A minibinder against a PIN-like domain from Gammaproteobacteria

The target is a PIN-like domain-containing protein from Gammaproteobacteria, and its binding site poses a mixed chemical problem. Two strands offer exposed backbone to pair with and a greasy surface to cover, while lysines and a few acidic residues around them demand the right charge in the right place. A small binder must satisfy all three needs at once.

Every structure and every binding effect described here is computed, not measured in a laboratory. Each variant is compared with the reference, the best design so far, which is replaced only when a variant is predicted to be better.

Target sequence: MKWAFIDYENIGCLSKVDLSAYSKVVLFLGAKQPKIDLGEKKYDTPINLVLVQLKATQSNNLDFHLSYYLGKYDSEAPSGVSFDIISNDNGFSPLIAHVKVNGRSCKQVKVASAVTVNVVVAYKLSAL
Starting binder, the first reference: MKIERLSPEEERRILRREGSRLILDVDAIREFARREGLGLYESPDAYTVNFTENGEITISEEVPEQ

A model of the two together, with the target as the first chain:
């Protein structure tokens, strides 16, 4: 069983993230992100999506809130649950190491860039 | 725990199709939650959006499990 903690400020869309792989998803939104792009996938399985929208635009504010919620959910999650932190920001590595030392399976999951350049270009043109 | 089901009109505002993409409108979710008394006075705003087996969504307050 896996829970996801998503740095939406960093990744910007969920088109490359399969939310159905997680029983709980905690999504951290910057203050100026009024929309969540789910891509083309229509989800028809039970998914608990917790939206945490930050109100301040201060630098690093998302990182601090993600760290706080990660600790809160670590105390609440059953012992068999592992955590994925979904972000391309390498700044989470020390936090992840600390969570693991405290006995929670935890890893960073980076969002792959577009599979091919041709597909990415065509997709971006159709999305604009 | 408060769990609110959406009317079809509310669902269309909150979960929109824009071209081939599916969009959750966070401003619409906040407006709905404020009107229904969900997640008030919290900072940051924290709401739970649940996808169901039929592709429907519901919105509830975030509550600790007991």
């Amino acid at each position: 069983m896996k829970w996801a903690f998503i740095d939406y400020e960093n990744i910007g869309c969920l088109s490359k993230v399969d939310l159905s792989a997680y029983s709980k998803v905690v999504l951290f939104l910057g203050a100026k992100q009024p929309k969540i792009d789910l891509g083309e996938k229509k989800y028809d399985t039970p998914i608990n999506l917790v939206l945490v929208q930050l109100k301040a635009t201060q630098s690093n504010n998302l990182d601090f809130h993600l760290s706080y919620y990660l600790g809160k959910y670590d105390s609440e999650a059953p012992s068999g649950v592992s955590f994925d932190i979904i972000s391309n920001d390498n700044g989470f590595s020390p936090l992840i190491a600390h969570v693991k030392v405290n006995g929670r399976s935890c890893k960073q999951v980076k969002v792959a860039s577009a599979v091919t350049v041709n597909v990415v270009v065509a997709y971006k043109l159709s999305a604009l | 725990m408060k769990i609110e089901r959406l009317s079809p009109e509310e669902e269309r505002r909150i979960l929109r199709r824009e071209g081939s993409r599916l969009i959750l409108d966070v401003d619409a979710i906040r407006e709905f939650a404020r009107r229904e008394g969900l997640g008030l006075y919290e900072s940051p705003d924290a709401y739970t959006v649940n996808f169901t087996e039929n592709g429907e969504i519901t919105i509830s307050e975030e509550v600790p499990e007991q």

In the starting model, the binder's second strand (Arg21 to Leu24) pairs with target residues Ile36 to Gly39, and its third strand (around Asp45 to Phe51) pairs with target residues Ile47 to Gln53.

1. Q: Binder Ser20, in a loop, hydrogen-bonds to target Glu40 and rests against it. Thr48, in the third strand, and Thr52, in the loop after it, only graze the target. Does the Ser20Asp, Thr48Val, Thr52Ser variant enhance predicted binding of the binder to the target?
A: No, predicted binding is about unaltered, and the reference stays. Asp20 still lies against Glu40, but a like charge replaces the hydrogen bond. Val48 and Ser52 touch the target as lightly as before. The two acids presumably repel each other, yet the predicted cost is small.

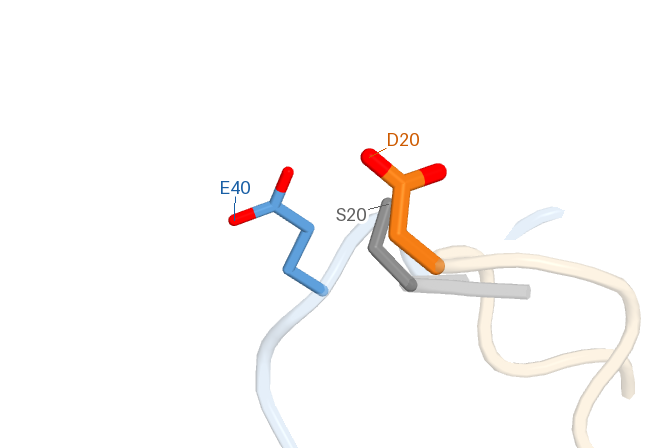
Close-up of Ser20Asp, with the old side chain gray, the new one orange and target Glu40 blue. Dashes in these pictures mark polar contacts in a single prediction; the discussion ignores those that don't recur across predictions.

2. Q: In the third strand, Pro44 rests against target Val52, Leu54 and His65, Val49 pairs through its backbone with Leu49 and touches Leu51, and Asn50 hydrogen-bonds to Asn48. Thr52 still grazes the target. I would like to ask, if you don't mind, whether Pro44Ser, Val49Ile, Asn50Gln and Thr52Ser are bad news for predicted binding.
A: No, the prediction is good news: this variant is better and becomes the reference. Ser44 keeps only Leu54, Ile49 keeps both contacts, Gln50 swaps its hydrogen bond for contact with Pro46, and Ser52 settles against Thr45. The side chain of Arg17 also gains a hydrogen bond to the backbone of Lys41. Isoleucine's extra bulk may suit this greasy strand, but the four mutations are not separated.

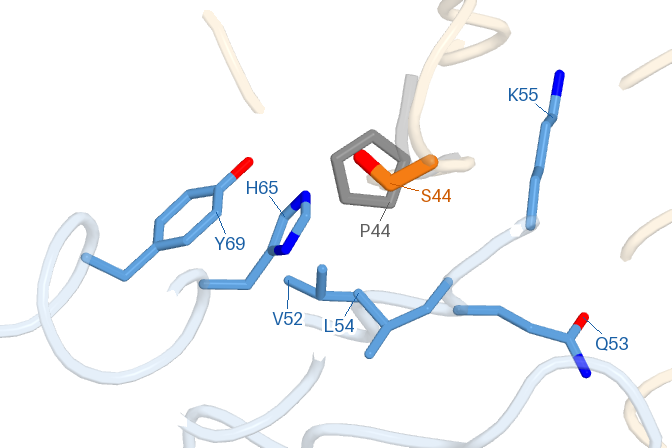
Close-up of Pro44Ser, with target residues including Val52, Leu54 and His65.

3. Q: Ser20 hydrogen-bonds to target Glu40, and Ser43 pairs through its backbone with Lys55. Asp45 pairs with Gln53 and forms a salt bridge with Lys55, while Phe51 covers Leu38, Ile47 and Leu49 and pairs with Ile47. For my report I need a short answer, if you would be so kind: what is the expected effect of Ser20Asp, Ser43Arg, Asp45Glu and Phe51Tyr on binding?
A: Expected to diminish binding, so the reference stays. Asp20 again sits near a like charge, Arg43 finds no steady contact, and Glu45 touches Lys55 without the salt bridge. Tyr51 keeps its backbone pairing but leaves the greasy trio for Tyr43. Its polar hydroxyl may be less at home there, though the combination hides each share.

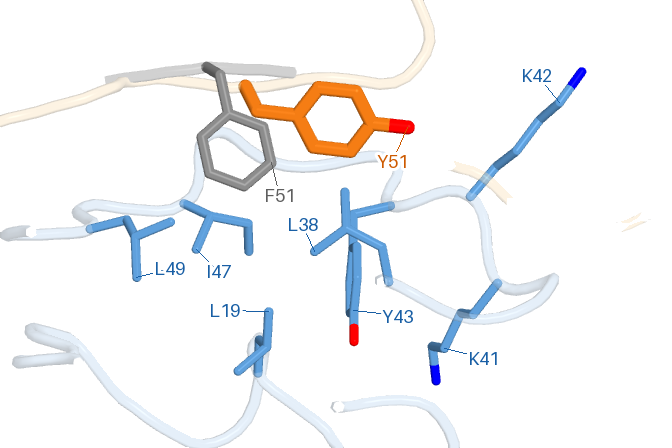
Close-up of Phe51Tyr, with target residues including Leu38, Tyr43, Ile47 and Leu49.

4. Q: Asp45 holds its salt bridge with target Lys55, and Ser52 rests against Thr45. Glu53 pairs through its backbone with Tyr43 but lies near the like charge of Asp44. Predict the consequence of Asp45Asn, Ser52Glu and Glu53Leu for target engagement.
A: Probably weaker engagement, and the reference is kept. The binder shifts in the model. Asn45 now pairs with Lys55 but has no charge to offer it, and Glu52 merely brushes Pro46 and Ile47. Leu53 takes up contacts with Leu38 and Ile47 that Phe51 made before. A greasy residue at 53 may therefore compete with Phe51 for the same patch.

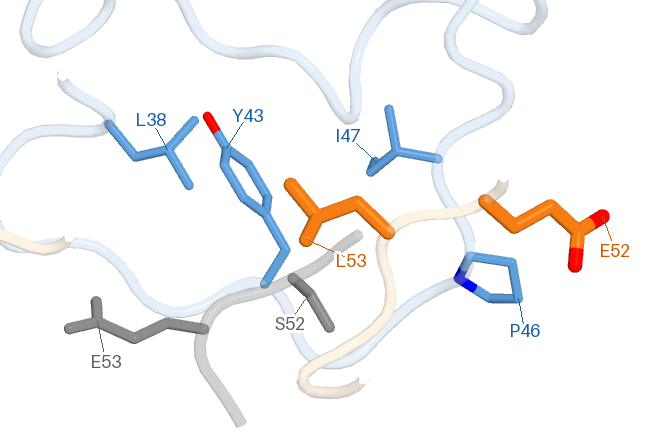
Close-up of Glu53Leu and Ser52Glu, the old binder laid onto the new pose, with target Leu38, Tyr43, Pro46 and Ile47.

5. Q: Arg21 lies against target Asp37 and Gly39 and forms a salt bridge with Asp37. Its strand neighbor Leu24 pairs with Ile36 and rests on it, and Glu42, in a loop, grazes Lys55. Does the combination Arg21Lys, Leu24Tyr, Glu42Asp compromise predicted recognition of the target?
A: Yes, recognition is predicted to be badly compromised, and the reference remains. Lys21 keeps the salt bridge but loses the broader contact. Tyr24 still pairs with Ile36 and now also touches Leu38, while Asp42 grazes Lys55 as before. Tyrosine's larger ring may crowd the strand, although its listed contacts look sound and do not explain so large a loss.

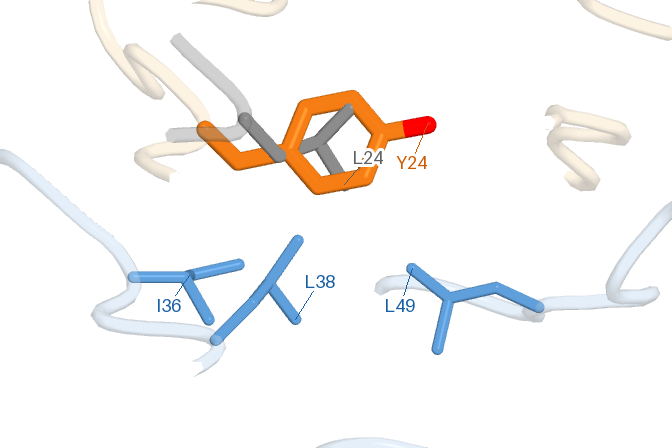
Close-up of Leu24Tyr, with target Ile36, Leu38 and Leu49.

6. Q: Tyr41 makes a backbone hydrogen bond to target Lys55. Tyr47 pairs with Leu51 and rests on it, and Phe51 covers Leu38, Ile47 and Leu49. Glu62, in a loop near the binder's end, touches Val50, forms a salt bridge with Lys72 and hydrogen-bonds to Tyr73. Is the Tyr41Phe, Tyr47Lys, Phe51Leu, Glu62Lys variant predicted to be the better binder here?
A: No, it is predicted to be worse, and the reference holds. Phe41, Lys47 and Leu51 are all left with only light contacts, and the last two lose their backbone pairing. Lys62 now sits near the like charge of target Lys24. Putting positive charge on a greasy strand and beside a lysine is a likely part of the problem.

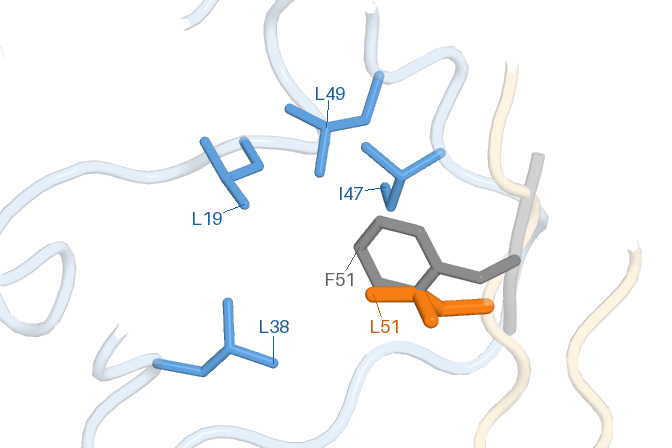
Close-up of Phe51Leu, with target Leu19, Leu38, Ile47 and Leu49.

7. Q: Arg21 bridges to target Asp37 and touches Gly39, and Tyr41 reaches Lys55 through its backbone. Glu42 grazes Lys55, and Tyr47 pairs with Leu51 and rests on it. Does the Arg21Lys, Tyr41Val, Glu42Leu, Tyr47Ile variant enhance predicted binding?
A: No, it is predicted to reduce binding, so the reference stays. Lys21 keeps Asp37 but not Gly39, and Val41 and Leu42 have no steady contact. Ile47 still pairs with Leu51, but its side chain no longer rests there. Isoleucine is smaller than tyrosine and probably covers less of the strand.

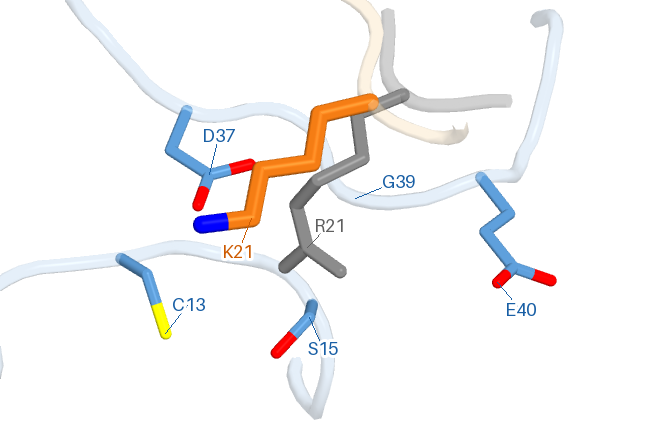
Close-up of Arg21Lys, with target residues including Asp37, Gly39 and Glu40.

8. Q: Ser20 hydrogen-bonds to target Glu40, Tyr47 pairs with Leu51 and rests on it, and Ser52 lies against Thr45. I would like to ask, if you don't mind, whether Ser20Asn, Tyr47Phe and Ser52Asp are bad news for the predicted binding of the binder.
A: Yes, the prediction is bad news, and the reference is unchanged. Asn20 still touches Glu40 but without the hydrogen bond, and Phe47 keeps both of its predecessor's contacts. Asp52 only brushes Tyr43 and Pro46. A new negative charge near target Asp44 may be unwelcome, but the three mutations cannot be told apart.

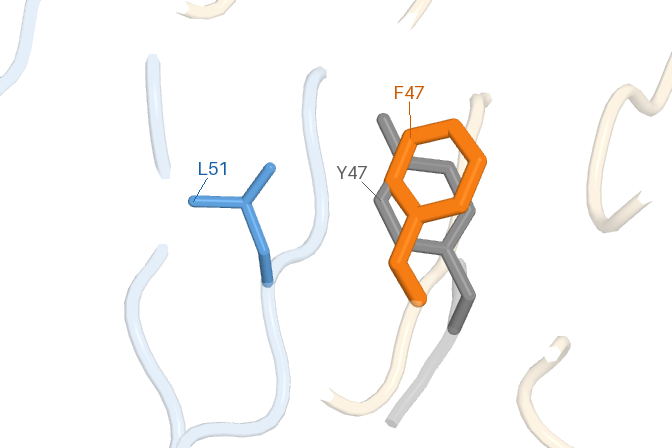
Close-up of Tyr47Phe, with target Leu51.

9. Q: Arg30, in the second helix, hydrogen-bonds to target Gln53, and Glu42 grazes Lys55. Glu62 touches Val50, bridges to Lys72 and hydrogen-bonds to Tyr73. For my report I need a short answer, if you would be so kind: what is the expected effect of Arg30Lys, Glu42Asn and Glu62Gln on binding?
A: Expected to have about no effect, so the reference stays. Lys30 keeps the hydrogen bond to Gln53, and Asn42 has no steady contact. Gln62 keeps Tyr73 but gives up Val50 and, being neutral, the salt bridge. That bridge probably contributes little to the prediction.

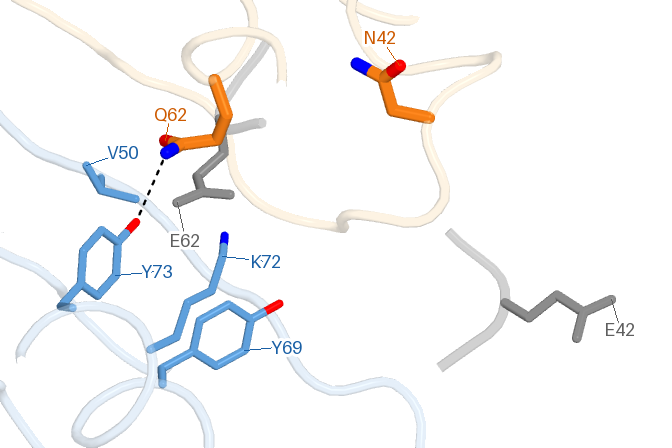
Close-up of Glu62Gln and Glu42Asn, with target Val50, Tyr69, Lys72 and Tyr73.

10. Q: Tyr41 makes its backbone hydrogen bond to target Lys55, Ser44 touches Leu54, and Thr48 grazes the strand opposite. Predict the consequence of Tyr41Phe, Ser44Thr and Thr48Ser for target engagement.
A: Probably no real change in engagement, and the reference remains. Phe41 keeps the backbone hydrogen bond, Thr44 spreads over Val52, Leu54 and His65, and Ser48 still makes only light contact. Since residue 41 works through its backbone here, the tyrosine hydroxyl seems dispensable.

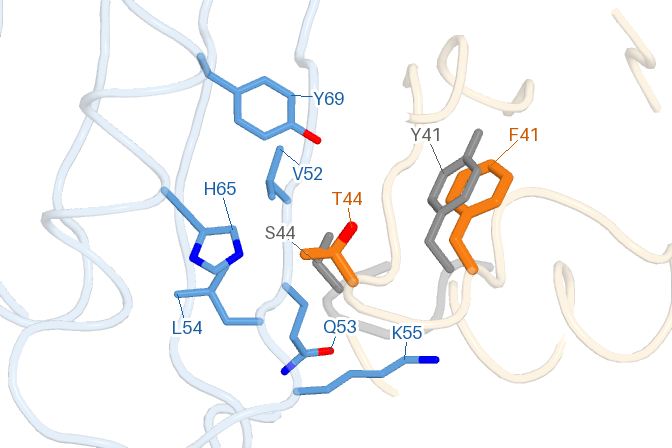
Close-up of Ser44Thr and Tyr41Phe, with target residues including Val52, Leu54, Lys55 and His65.

11. Q: Tyr41 holds target Lys55 through its backbone, Glu42 grazes the same lysine, and Phe51 covers Leu38, Ile47 and Leu49. Do Tyr41Trp, Glu42Arg and Phe51Asn compromise predicted recognition of the target?
A: Yes, recognition is predicted to be compromised, and the reference holds. The binder shifts, and none of the three new residues keeps a steady contact. Asparagine is small and polar, so it is probably a poor replacement for an aromatic ring on a greasy patch.

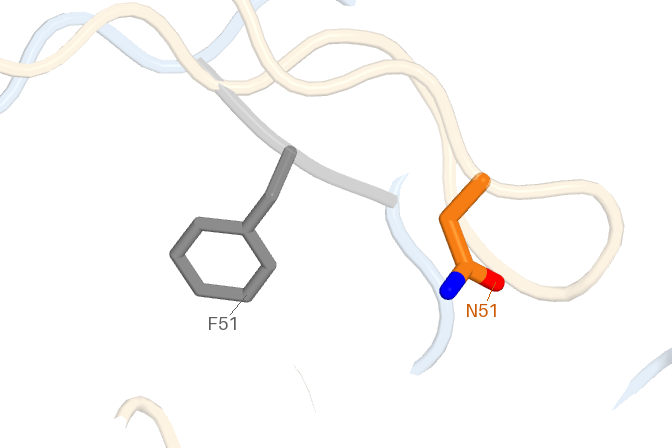
Close-up of Phe51Asn, the old binder laid onto the new pose, with no target residue close enough to be drawn.

12. Q: In the second strand, Arg21 bridges to target Asp37, Leu22 pairs with Leu38 and Gly39, Ile23 rests against Lys35 and Asp37, and Asp25 grazes Pro34 and Lys35. Is the Arg21Lys, Leu22Ile, Ile23Leu, Asp25Met variant predicted to be the better binder here?
A: No, it is predicted to be far worse, and the reference stays. The model no longer settles on a dependable placement, so no new contacts can be read. Leu22Ile and Ile23Leu preserve greasiness but change side-chain shape, which may upset the fit of this strand.

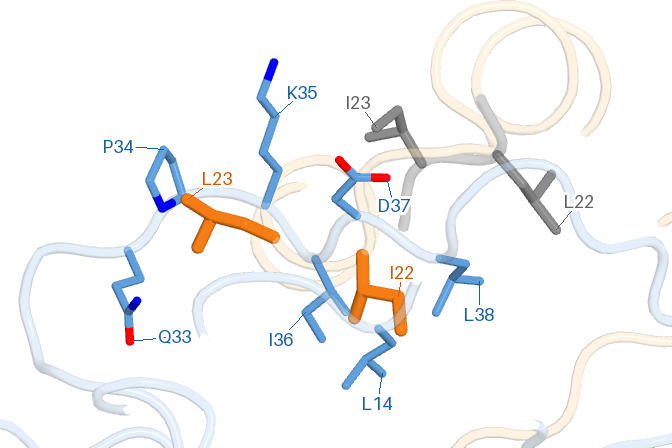
Close-up of Leu22Ile and Ile23Leu, the variant laid onto the earlier design's pose, with target residues including Lys35, Asp37 and Leu38.

13. Q: The side chain of Arg17, in the first strand, hydrogen-bonds to the backbone of target Lys41. Asp25 grazes Pro34 and Lys35, and Asp27, in the second helix, pairs through its backbone with Pro34 and rests on it. Does the Arg17Ser, Asp25Leu, Asp27Glu variant enhance predicted binding?
A: No, it is predicted to reduce binding greatly, so the reference is kept. Again the placement is too uncertain for contacts to be read. Asp25Leu removes a negative charge close to Lys35, which may matter, but the other two mutations could be equally to blame.

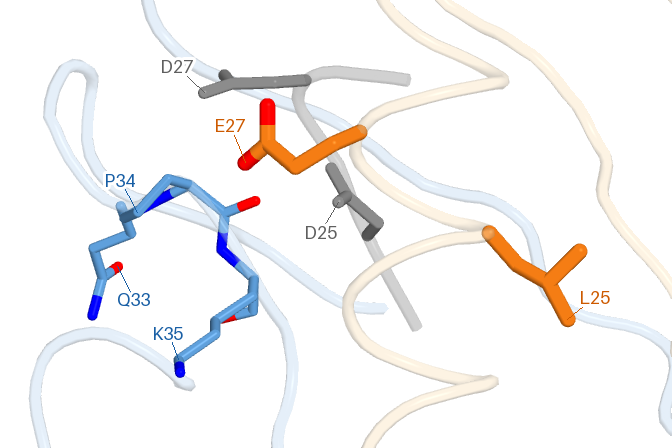
Close-up of Asp27Glu and Asp25Leu, the variant laid onto the earlier design's pose, with target Gln33, Pro34 and Lys35.

14. Q: Arg21 bridges to target Asp37 and touches Gly39, Asp25 and Thr48 make only light contacts, and Ser52 rests against Thr45. I would like to ask, if you don't mind, whether Arg21Lys, Asp25Glu, Thr48Ser and Ser52Gly are bad news for predicted binding.
A: Yes, the prediction is bad news, and the reference remains. Lys21 keeps the salt bridge but loses Gly39, while Glu25 and Ser48 graze the target as before. Gly52 has no side chain with which to reach Thr45, a plausible but unproven part of the loss.

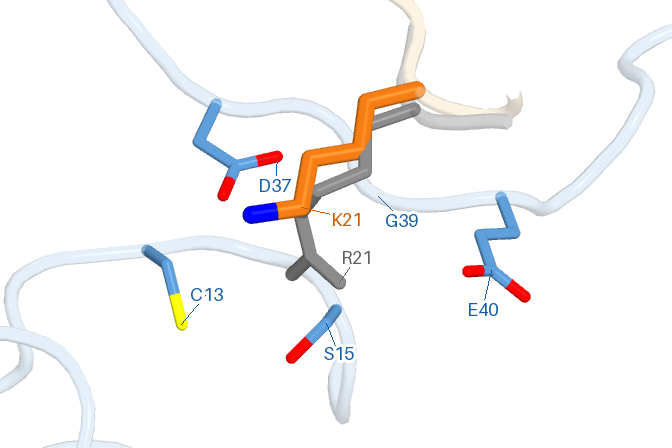
Close-up of Arg21Lys, with target residues including Asp37, Gly39 and Glu40.

15. Q: Arg17 hydrogen-bonds to the backbone of target Lys41, Ser44 touches Leu54, and Phe51 covers Leu38, Ile47 and Leu49. For my report I need a short answer, if you would be so kind: what is the expected effect of Arg17Ala, Ser44Trp and Phe51Leu on binding?
A: Expected to diminish binding, so the reference stays. Ala17 reaches nothing, and Leu51 keeps only its backbone pairing with Ile47. Trp44 gains Val52, His65 and a hydrogen bond to Tyr69, evidently without making up the difference. Leucine, smaller than phenylalanine, probably leaves the greasy patch less covered.

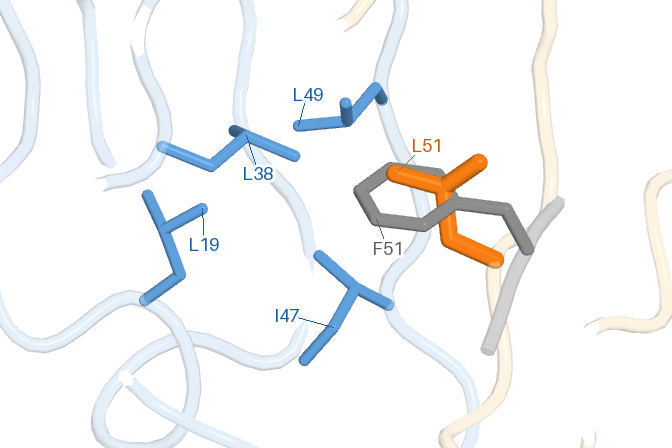
Close-up of Phe51Leu, with target Leu19, Leu38, Ile47 and Leu49.

16. Q: Ile3, in a loop, has no steady contact with the target. Ser43 pairs through its backbone with target Lys55, and Ala46, in the third strand, grazes Leu51, Val52 and Tyr69. Predict the consequence of Ile3Arg, Ser43Asp and Ala46Arg for target engagement.
A: Probably stronger engagement, and this variant becomes the reference. Arg3 still touches nothing, and Asp43 keeps the pairing. Arg46 lies against Val52 and hydrogen-bonds to Tyr69. Arginine's longer, polar side chain may help by reaching what alanine could not, though the gain belongs to the set.

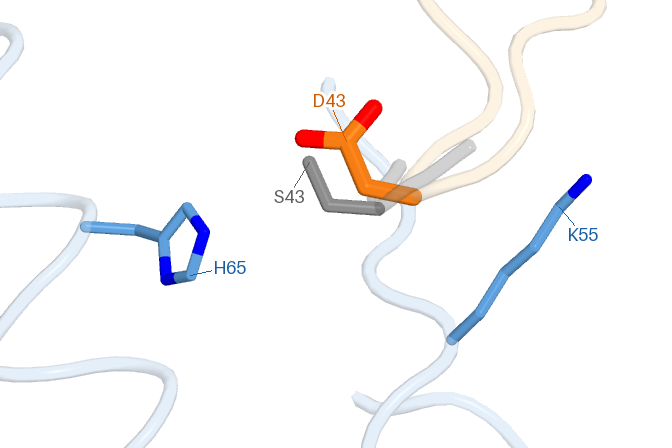
Close-up of Ser43Asp, with target Lys55 and His65.

17. Q: Arg17 hydrogen-bonds to the backbone of target Lys41, and Ile29, in the second helix, grazes Leu51. Arg46 touches Val52 and hydrogen-bonds to Tyr69, and Glu53 pairs through its backbone with Tyr43. Does the combination Arg17Lys, Ile29Gly, Arg46Tyr, Glu53Lys compromise predicted recognition of the target?
A: Yes, recognition is predicted to be severely compromised, and the reference holds. Lys17 and Gly29 have no steady contact, Tyr46 rests on Val52 and Tyr69, and Lys53 trades its pairing for contact with Asp44. Glycine tends to loosen helices, which may contribute, but four mutations share the loss.

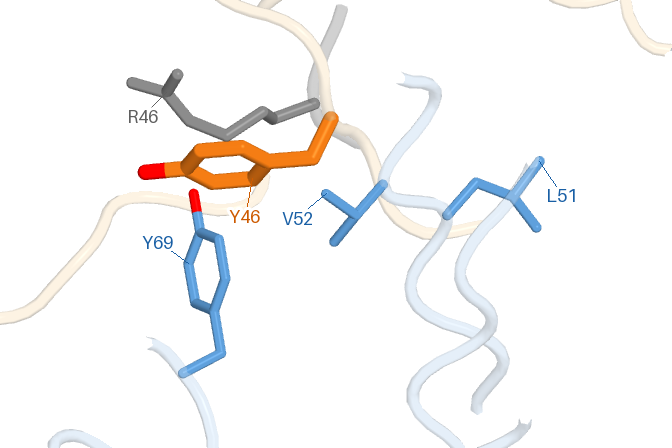
Close-up of Arg46Tyr, with target Leu51, Val52 and Tyr69.

18. Q: Glu11, in the first helix, does not touch the target. Ser20 hydrogen-bonds to target Glu40, and Glu62 touches Val50 and hydrogen-bonds to Tyr73. Is the Glu11Arg, Ser20Asn, Glu62Met variant predicted to be the better binder here?
A: Yes, it is predicted to be better and becomes the reference. Arg11 still touches nothing, and Asn20 rests on Glu40 without the hydrogen bond. Met62 lies against Val50 and Tyr69. A greasy, flexible side chain plausibly suits those neighbors, but no single mutation can claim the gain.

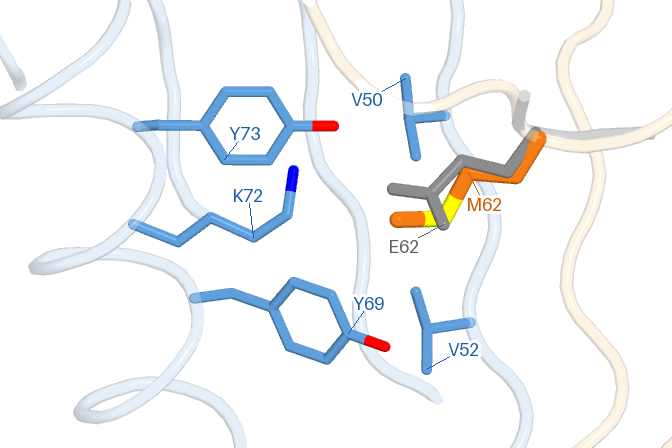
Close-up of Glu62Met, with target residues including Val50, Tyr69, Lys72 and Tyr73.

19. Q: Asp43 pairs through its backbone with target Lys55, Phe51 covers Leu38, Ile47 and Leu49, and Glu53 pairs with Tyr43. Glu65, near the binder's end, rests against Glu76 despite the like charge. Does the Asp43Tyr, Phe51Met, Glu53Met, Glu65Arg variant enhance predicted binding?
A: No, it is predicted to reduce binding greatly, and the reference stays. The binder shifts: Tyr43 and Arg65 have no steady contact, Met51 only grazes the greasy patch, and Met53 rests on Asp44. Methionine lacks the aromatic ring of Phe51, which may be part of the loss.

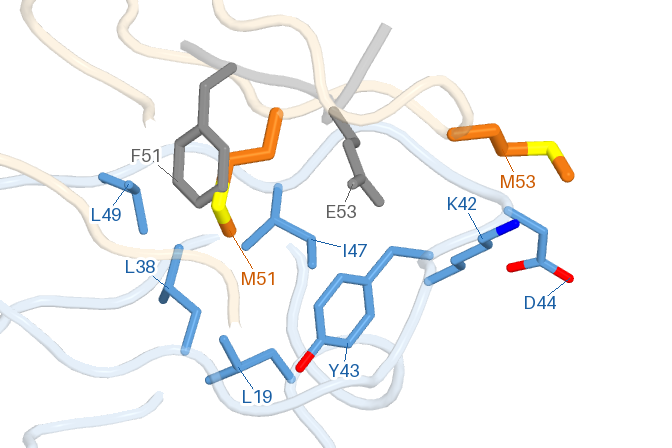
Close-up of Phe51Met and Glu53Met, with target residues including Leu38, Tyr43, Asp44, Ile47 and Leu49.

The overall best design is therefore the variant of paragraph 18, predicted to bind far better than the starting binder.

Final binder sequence: MKRERLSPEERRRILRREGNRLILDVDAIREFARREGLGLYEDSDRYTIQFSENGEITISEMVPEQ

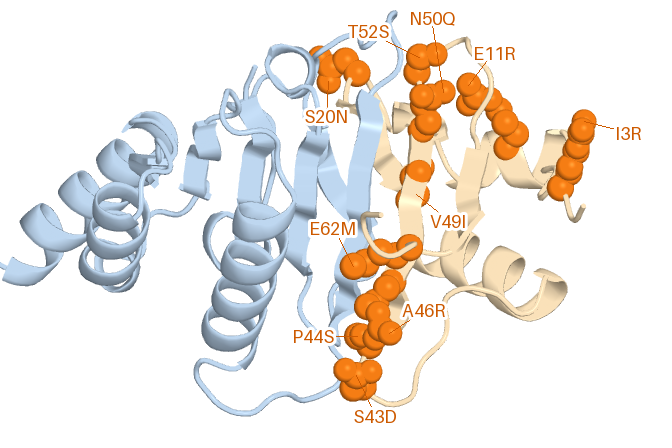
The whole final complex, with the target pale blue, the binder pale orange and the side chains that differ from the start shown as orange spheres.

What does this target want from a binder? The predictions favor two strands that pair with the target's backbone, each with side chains matched to its surroundings. In the second strand, Arg21 answers Asp37, and Leu22, Ile23 and Leu24 fit as they are. Every variant altering this strand is predicted to be worse, even where Lys21 keeps the salt bridge, though always alongside other mutations.

In the third strand, position 51 wants a large aromatic without a polar group. Tyrosine, leucine, asparagine and methionine all appear only in weaker variants. Tyr47 is also best kept, although phenylalanine preserves its contacts. Isoleucine at 49 and arginine at 46 belong to improved sets, while position 48 tolerates small changes.

Charge needs care. Asp45 faces Lys55, and neither glutamate nor asparagine keeps that salt bridge. Asp25 lies near Lys35, and the variants that replace it with a greasy residue fare very badly. Arg17, which reaches the backbone of Lys41, is lost only in weaker variants. At 62, methionine appears in a better set and neutral glutamine is tolerated, while lysine, close to Lys24, appears in a worse one.

The predictions advise against greasy or positively charged residues at 53, and against giving up the small serine at 52. These lessons remain tentative, because every variant combines several mutations.